Designing a minibinder against an L,D-TPase catalytic domain-containing protein

The target is an L,D-TPase catalytic domain-containing protein from Sphingomonadaceae.

Target sequence: MNITTIETVEAKQTSTELADEAYADFVMKFDRTSLKPNSYVWDAKGASGEARVVVSLDRQMAFAYKGDSLVGAASVSTAKEGKLTPKGIFPIWLKKPMHYSSKYDNAPMPYMQMIDKYGIALHAGHNPGYPASAGCIRLPQQFAKNLYGITNLDSTVYIGA

Starting binder: MTKEEEELFEIILDLIEKEGNITFEEAEEILKKYVKKNPKFKKQEKEVLKNLKKFYGGDGFYA

Predicted starting complex, target first:
Amino acid sequence: MNITTIETVEAKQTSTELADEAYADFVMKFDRTSLKPNSYVWDAKGASGEARVVVSLDRQMAFAYKGDSLVGAASVSTAKEGKLTPKGIFPIWLKKPMHYSSKYDNAPMPYMQMIDKYGIALHAGHNPGYPASAGCIRLPQQFAKNLYGITNLDSTVYIGA
Amino acid sequence: MTKEEEELFEIILDLIEKEGNITFEEAEEILKKYVKKNPKFKKQEKEVLKNLKKFYGGDGFYA
Repeated sequence: MNITTIETVEAKQTSTELADEAYADFVMKFDRTSLKPNSYVWDAKGASGEARVVVSLDRQMAFAYKGDSLVGAASVSTAKEGKLTPKGIFPIWLKKPMHYSSKYDNAPMPYMQMIDKYGIALHAGHNPGYPASAGCIRLPQQFAKNLYGITNLDSTVYIGA
Repeated sequence: MTKEEEELFEIILDLIEKEGNITFEEAEEILKKYVKKNPKFKKQEKEVLKNLKKFYGGDGFYA
């Protein structure tokens, strides 16, 4: 299995710039500067093109695009102190509507989308709005479902600051 | 979980999301109340509660 991730300094910088752009798009489209923990916004009307995901670790937010159009944004929870959600450019290489984590006592991971070889994934999870995970990107339930429905294998996930 | 347990689990997650960011204890109450009003799920309640606890990571479970 060939899982190509790009975690160079340049890739991390590119993903941070994309996260900054995504936040600006969110403010403009949804007329707000923040989201409450475990909340999301979604508006895909008129949007077309390939899906991609942009994550801002510093903001604890994720953004969904179709082509050049922002279609959604969510409060997320990523790696807590002592753990790592990596920055860079990652492919969605495995998708399951429900995954049970063998590493974490068979914990349910709804709408799981794996992005690297170490098991980092997007999935619906408990989402307090601050970093609380072992490394995965926990999403609000409906955002995870909506995102799962627009992404494909090899859809790109950008993870920046 | 069985198919029926996953159906209940997803219903409860949807209800939890509508309430916002709530505690495991509040989520447990949502599950109990829902099953009381929907007794067809009585058999699934115990396993769903177990999986809700794992979902919240209250015993050190994280994804």

All structures and outcomes here are computed predictions rather than measurements, and real binding may differ.

1. The first trial changes binder phenylalanine 55, in helix 3, to leucine, and the variant ranks lower than the starting design. The ring lies against target Pro110, Ala124, Gly125 and His126, whereas leucine gives these up for Pro108. Being hydrophobic is apparently not enough: this surface seems to need the reach and flat face of a ring. The start remains the working design.

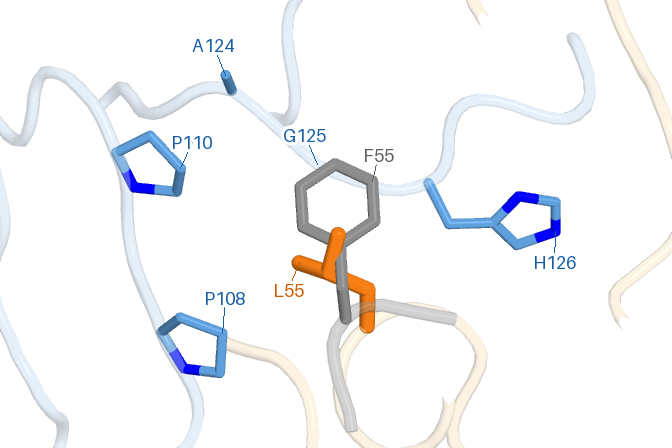
Phenylalanine 55 (gray) to leucine (orange), with target Pro108, Pro110 and Ala124 to His126 in blue. Each close-up shows one of several predicted models, with close polar atoms joined by dashes; the discussion ignores those that don't recur across predictions.

2. With phenylalanine 9 to glutamate, in helix 1, the modelled interaction gets much weaker. Phe9 rests on target Met98 and Pro108, and the variant cannot be placed reliably on the target. A carboxylate is probably a poor partner for these nonpolar side chains, which cannot replace the water it must shed.

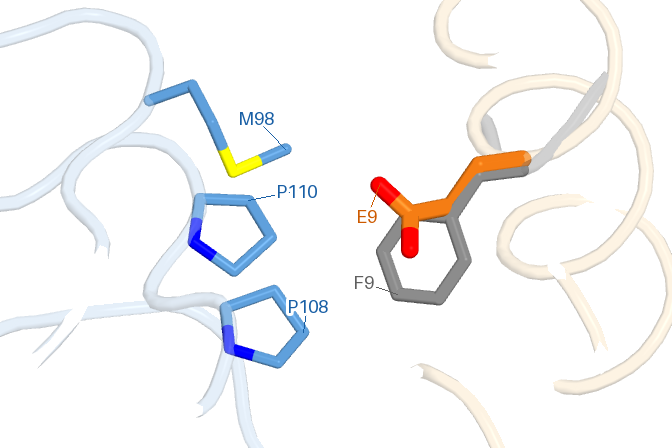
Phenylalanine 9 to glutamate, overlaid on the earlier pose beside target Met98, Pro108 and Pro110.

3. This trial combines glutamate 10 to tryptophan and leucine 13 to threonine, in helix 1, with tyrosine 62 to tryptophan in the C-terminal loop. It ranks lower. Position 10 trades a hydrogen bond to target Tyr111 and a salt bridge with Lys145 for packing against Met98, Pro110 and Tyr111. Thr13 hydrogen-bonds to target Gln141, where leucine packed, and Trp62 leaves target Ser133 and only grazes Tyr104 and Ala134. Binder Glu17 also loses some contacts, so no single cause stands out.

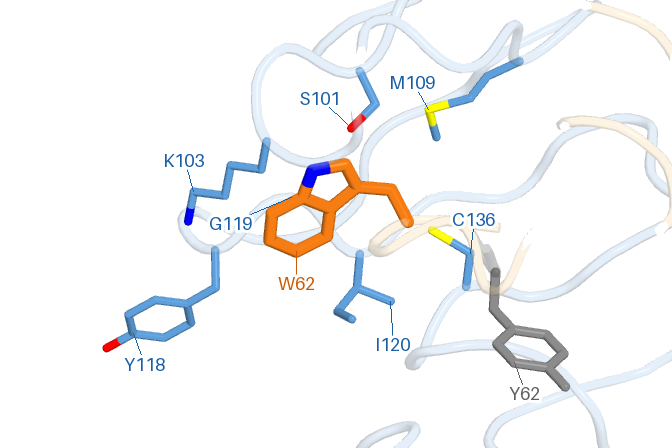
Tyrosine 62 to tryptophan, with the old binder overlaid on the new pose and target Ser101, Met109 and Cys136 shown.

4. Changing glutamate 10 to phenylalanine leaves the ranking about level. The ring loses the polar links to target Tyr111 and Lys145 but settles against Met98, Pro110 and Tyr111, while binder Lys54 gains a salt bridge with target Asp105. Gains and losses plausibly cancel, and the working design keeps Glu10.

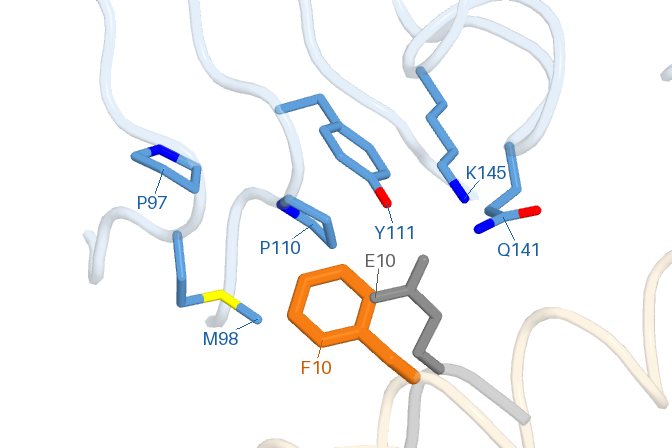
Glutamate 10 to phenylalanine, among target Met98, Pro110, Tyr111 and Lys145.

5. Glutamate 10 to arginine makes the design less likely to bind, by the model. Arginine only brushes target Tyr111 and Gln141, so it loses the hydrogen bond and salt bridge without the packing that phenylalanine offers. Its positive charge may also be unwelcome near target Lys145.

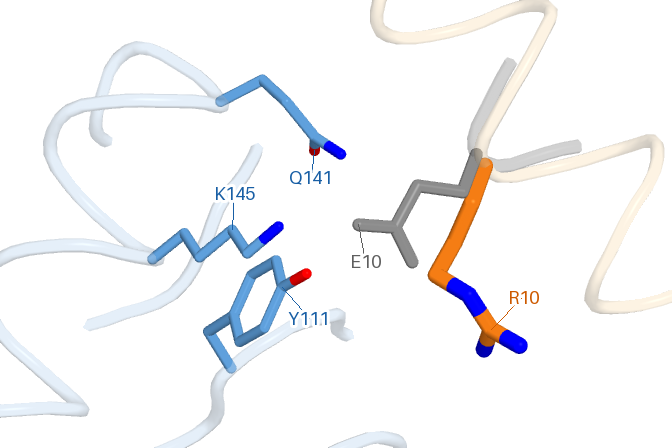
Glutamate 10 to arginine, beside target Tyr111, Gln141 and Lys145.

6. Three replacements come together: glutamate 10 to valine, phenylalanine 55 to tyrosine and, in the terminal loop, phenylalanine 61 to asparagine. The modelled interaction is essentially unchanged. Tyr55 preserves the ring's packing and adds a hydrogen bond to the backbone of target Gly125, and the backbone of binder Tyr62 bonds to target Arg138. These gains may offset the losses at Val10, which hardly reaches the target, and Asn61, which no longer packs against target Tyr104. None is carried forward.

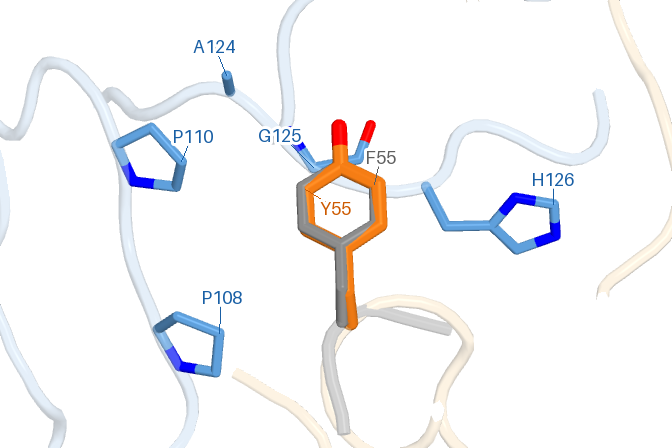
Phenylalanine 55 to tyrosine, with target Pro110, Ala124, Gly125 and His126.

7. Glycine 20 to histidine, phenylalanine 61 to tyrosine and alanine 63 to tyrosine, all in loops, together rank lower. His20 packs against target Pro37 and bonds to its backbone, where glycine merely skimmed Asn38. Tyr61 stays on target Tyr104. Tyr63 extends alanine's contact with target Met109 to Tyr104, Ala107 and His123, and its backbone bonds to Arg138. Only the contact of binder Glu17 with target Tyr40 is lost, so the contacts do not readily explain the drop.

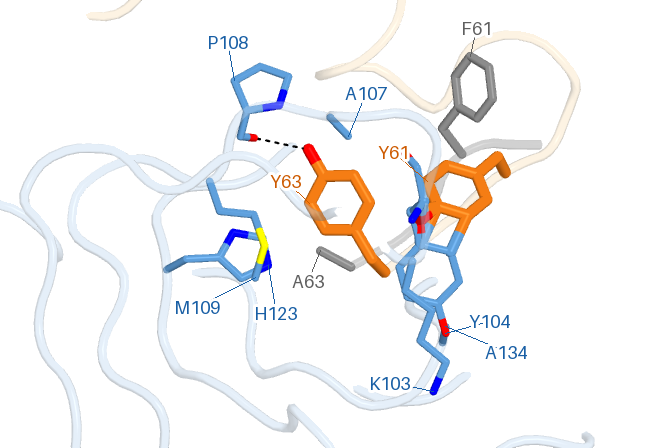
Alanine 63 and phenylalanine 61, each to tyrosine, near target Tyr104, Ala107, Met109 and His123.

8. Pairing phenylalanine 9 to alanine with tyrosine 62 to aspartate leaves the design far less likely to bind, by the model. No dependable binding position emerges. A methyl group is unlikely to cover target Met98 and Pro108 as the ring does, which fits trial 2, but replacing the tyrosine on target Ser133 may contribute too.

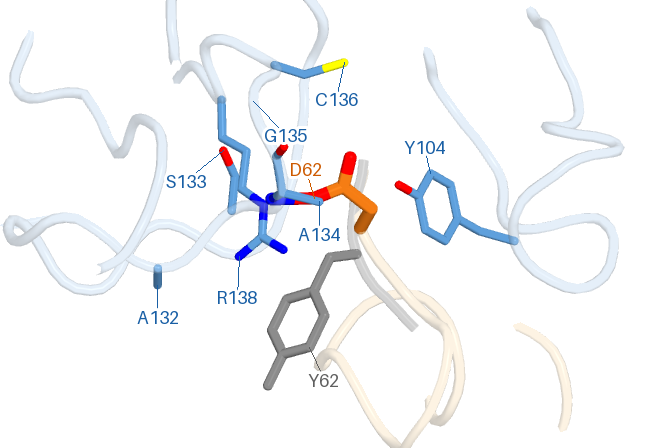
Tyrosine 62 to aspartate, near target Tyr104, Ser133 and Arg138.

9. Leucine 13 to tyrosine, together with tyrosine 62 to tryptophan, ranks far lower. Tyr13 reaches beyond target Gln141 to Met98, Pro110 and Tyr111, while Trp62 moves from target Ser133 to Ala107 and makes a backbone hydrogen bond to Arg138. The binder shifts, and its Glu10 exchanges target Tyr111 and Lys145 for Met98 and Tyr100. The larger side chains may win their contacts by displacing helix 1 from a better position.

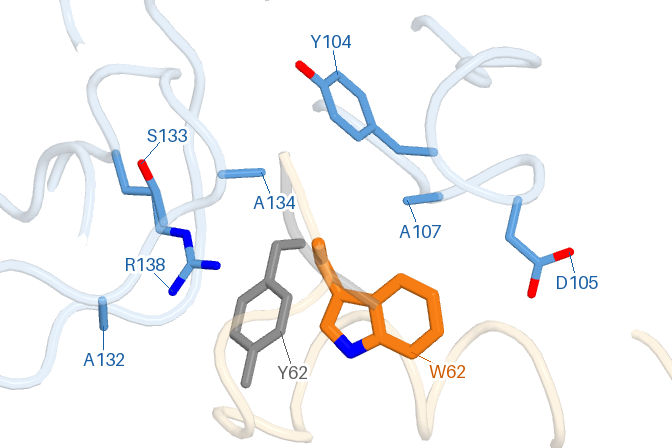
Tyrosine 62 to tryptophan, with target Ala107, Ser133 and Arg138.

10. On changing phenylalanine 9 to lysine, the modelled interaction gets much weaker, and the binder's placement becomes uncertain. Both charges now fare badly here, suggesting that target Met98 and Pro108 need nonpolar cover.

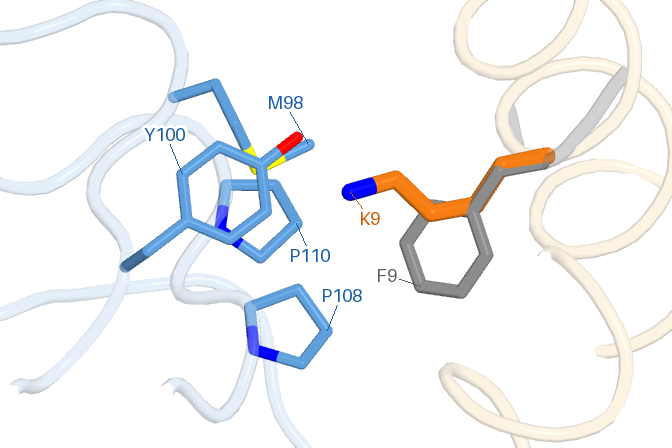
Phenylalanine 9 to lysine, superposed on the earlier pose by target Met98, Tyr100 and Pro108.

11. This trial makes glutamate 10 to aspartate, lysine 33 to glutamate in helix 2, and alanine 63 to valine. It ranks higher and becomes the working design. Asp10 keeps the links to target Tyr111 and Lys145 and adds a hydrogen bond to Gln141, and binder Asp14 now pairs with that lysine too. Val63 packs against target Tyr104 and His123 as well as Met109, with its backbone bonded to Arg138. Position 33 makes no lasting contact in either form. The richer polar network and fuller terminal packing could both help, but their shares cannot be separated.

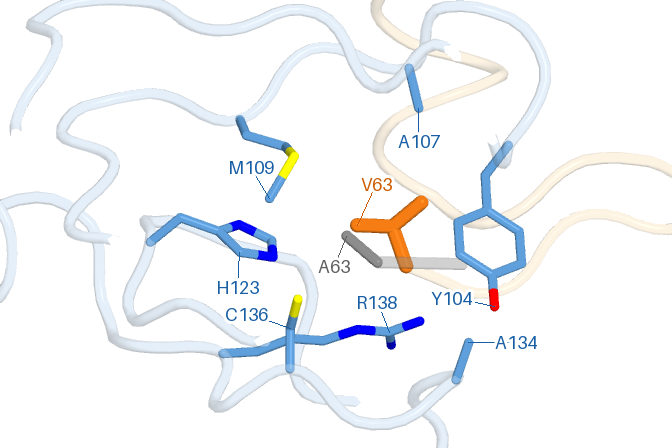
Alanine 63 to valine, among target Tyr104, Met109, His123 and Arg138.

12. Valine 63 to aspartate is less likely to bind than the new working design, by the model. Aspartate holds neither the packing against target Tyr104, Met109 and His123 nor the backbone bond to Arg138. This largely nonpolar patch probably offers a charged group too little to draw it out of water.

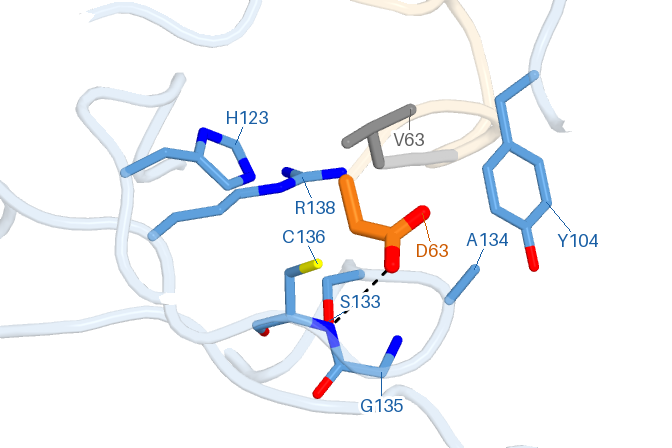
Valine 63 to aspartate, near target Tyr104, His123 and Arg138.

13. The variant carrying phenylalanine 55 to asparagine ranks far lower, and its position on the target is unresolved. A small polar amide presumably cannot replace the ring across target Pro110 and Ala124 to His126. Leucine's milder loss and the apparent tolerance of tyrosine fit a preference for an aromatic side chain.

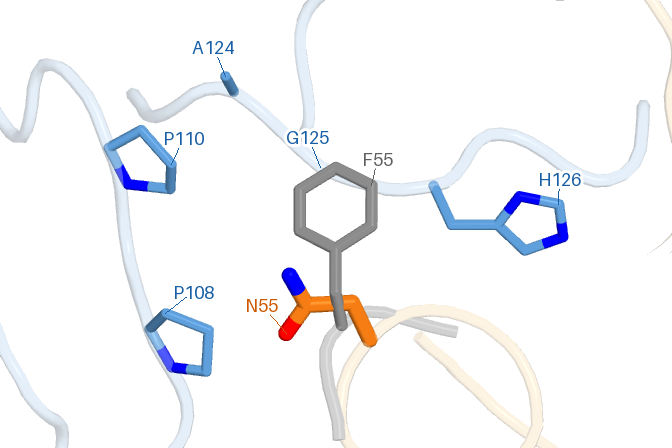
Phenylalanine 55 to asparagine, overlaid on the earlier pose with target Pro110 and Ala124 to His126.

14. With leucine 13 to aspartate and tyrosine 62 to glutamine, the modelled interaction gets much weaker. In the working design, Leu13 lies against target Gln141 and Tyr62 shares a backbone hydrogen bond with target Ala134; the variant has no trustworthy pose to compare. Another acid beside binder Asp10 and Asp14 may cost packing and crowd like charges, though the glutamine could also matter.

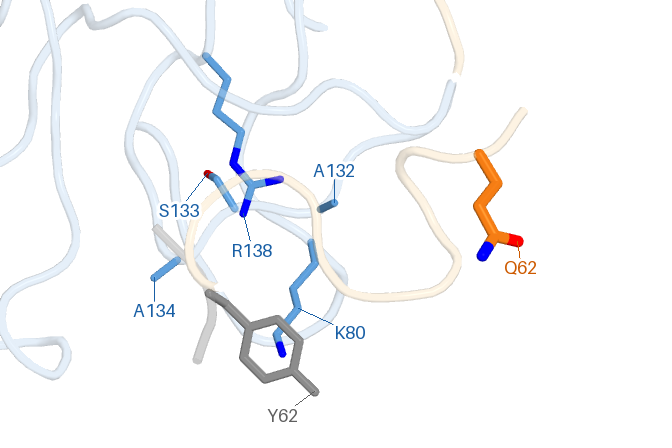
Tyrosine 62 to glutamine, placed on the earlier pose near target Ser133, Ala134 and Arg138.

15. Leucine 13 to glutamate, glutamate 17 to methionine in helix 1, and phenylalanine 55 to leucine make binding far less likely, by the model. No convincing complex is predicted. Methionine cannot supply Glu17's hydrogen bonds to the backbone of target Gln141 and Gln142, and position 13 again exchanges nonpolar packing for charge. Leu55 is already unfavorable alone, so several losses may add up.

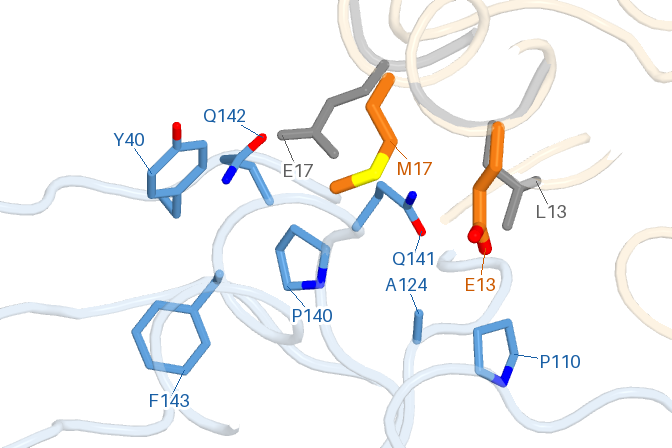
Glutamate 17 to methionine and leucine 13 to glutamate, superposed on the earlier pose by target Pro140, Gln141 and Gln142.

16. Glycine 58 to isoleucine, in the loop after helix 3, makes the modelled interaction stronger and joins the working design. Neither residue touches the target consistently, but nearby binder Lys54 gains a salt bridge with target Asp105 and packing against Pro108. The effect seems indirect, perhaps because a branched residue restricts a backbone that glycine leaves flexible.

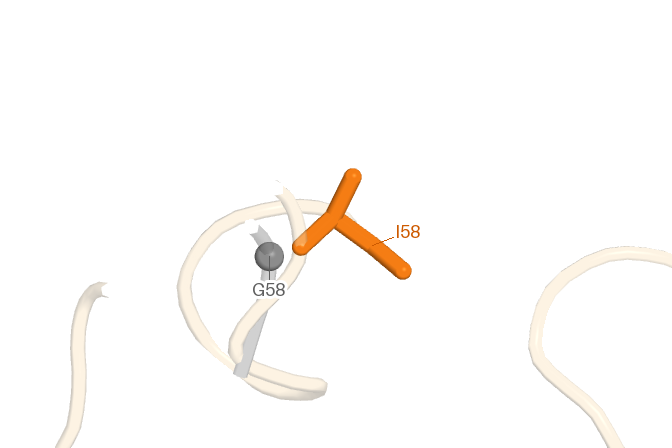
Glycine 58 to isoleucine, with no target residue near enough to show.

17. Glutamate 17 to phenylalanine is paired with isoleucine 22 to leucine, in the loop after helix 1. The variant ranks higher, and both replacements are kept. Phe17 gives up the hydrogen bonds to the target backbone and packs against target Asn38, Pro140 and Gln141. Position 22 only grazes target His126 before and after. A ring lying against proline and amide surfaces is the more visible explanation, although this trial does not isolate it.

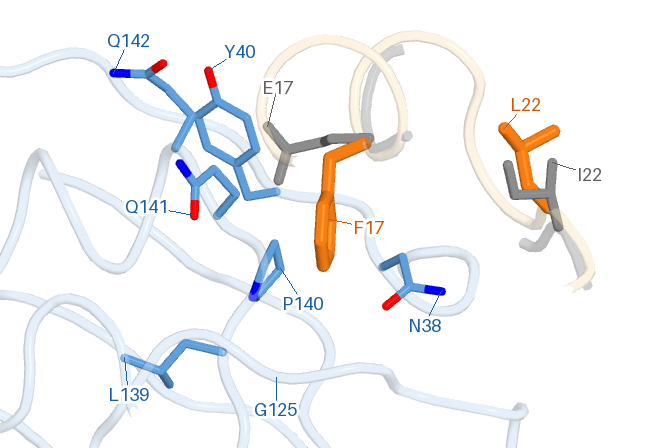
Glutamate 17 to phenylalanine and isoleucine 22 to leucine, with target Asn38, Pro140 and Gln141.

This last working design is the best overall. It carries Asp10, Phe17, Leu22, Glu33, Ile58 and Val63, ranks far higher than the start, and has a confidently predicted interface.

Final binder: MTKEEEELFDIILDLIFKEGNLTFEEAEEILKEYVKKNPKFKKQEKEVLKNLKKFYGIDGFYV

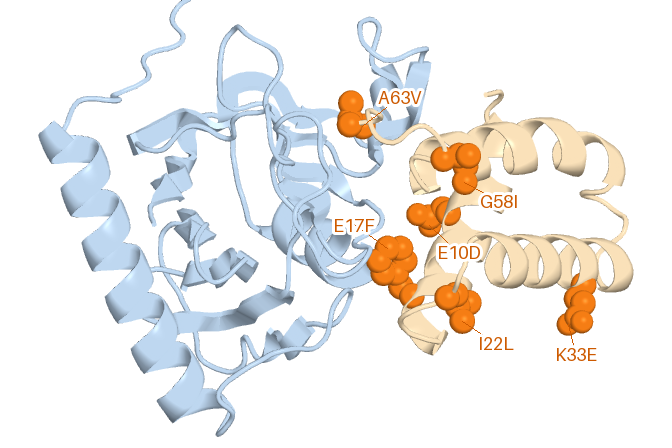
The final complex, with the target pale blue, the binder pale orange and the side chains that differ from the start as orange spheres.

The predictions favor a binder built around two aromatic anchors: Phe9 on target Met98 and Pro108, and Phe55 on target Pro110 and Ala124 to His126. Along helix 1, the best design places acids at 10 and 14 toward target Gln141 and Lys145, although phenylalanine at 10 does about as well as glutamate. It keeps leucine at 13 and puts a ring at 17 against target Pro140, both positions tested only alongside other replacements. Near the C terminus, the predictions favor isoleucine over glycine at 58, and a compact nonpolar residue at 63 against target Tyr104, Met109 and His123.

They argue against charge at binder position 9, smaller nonaromatic residues at 55, arginine at 10 and aspartate at 63, and more tentatively against acids or a bulky ring at 13. Extra contacts alone are a poor guide, especially when they come with a shift in the binder's pose.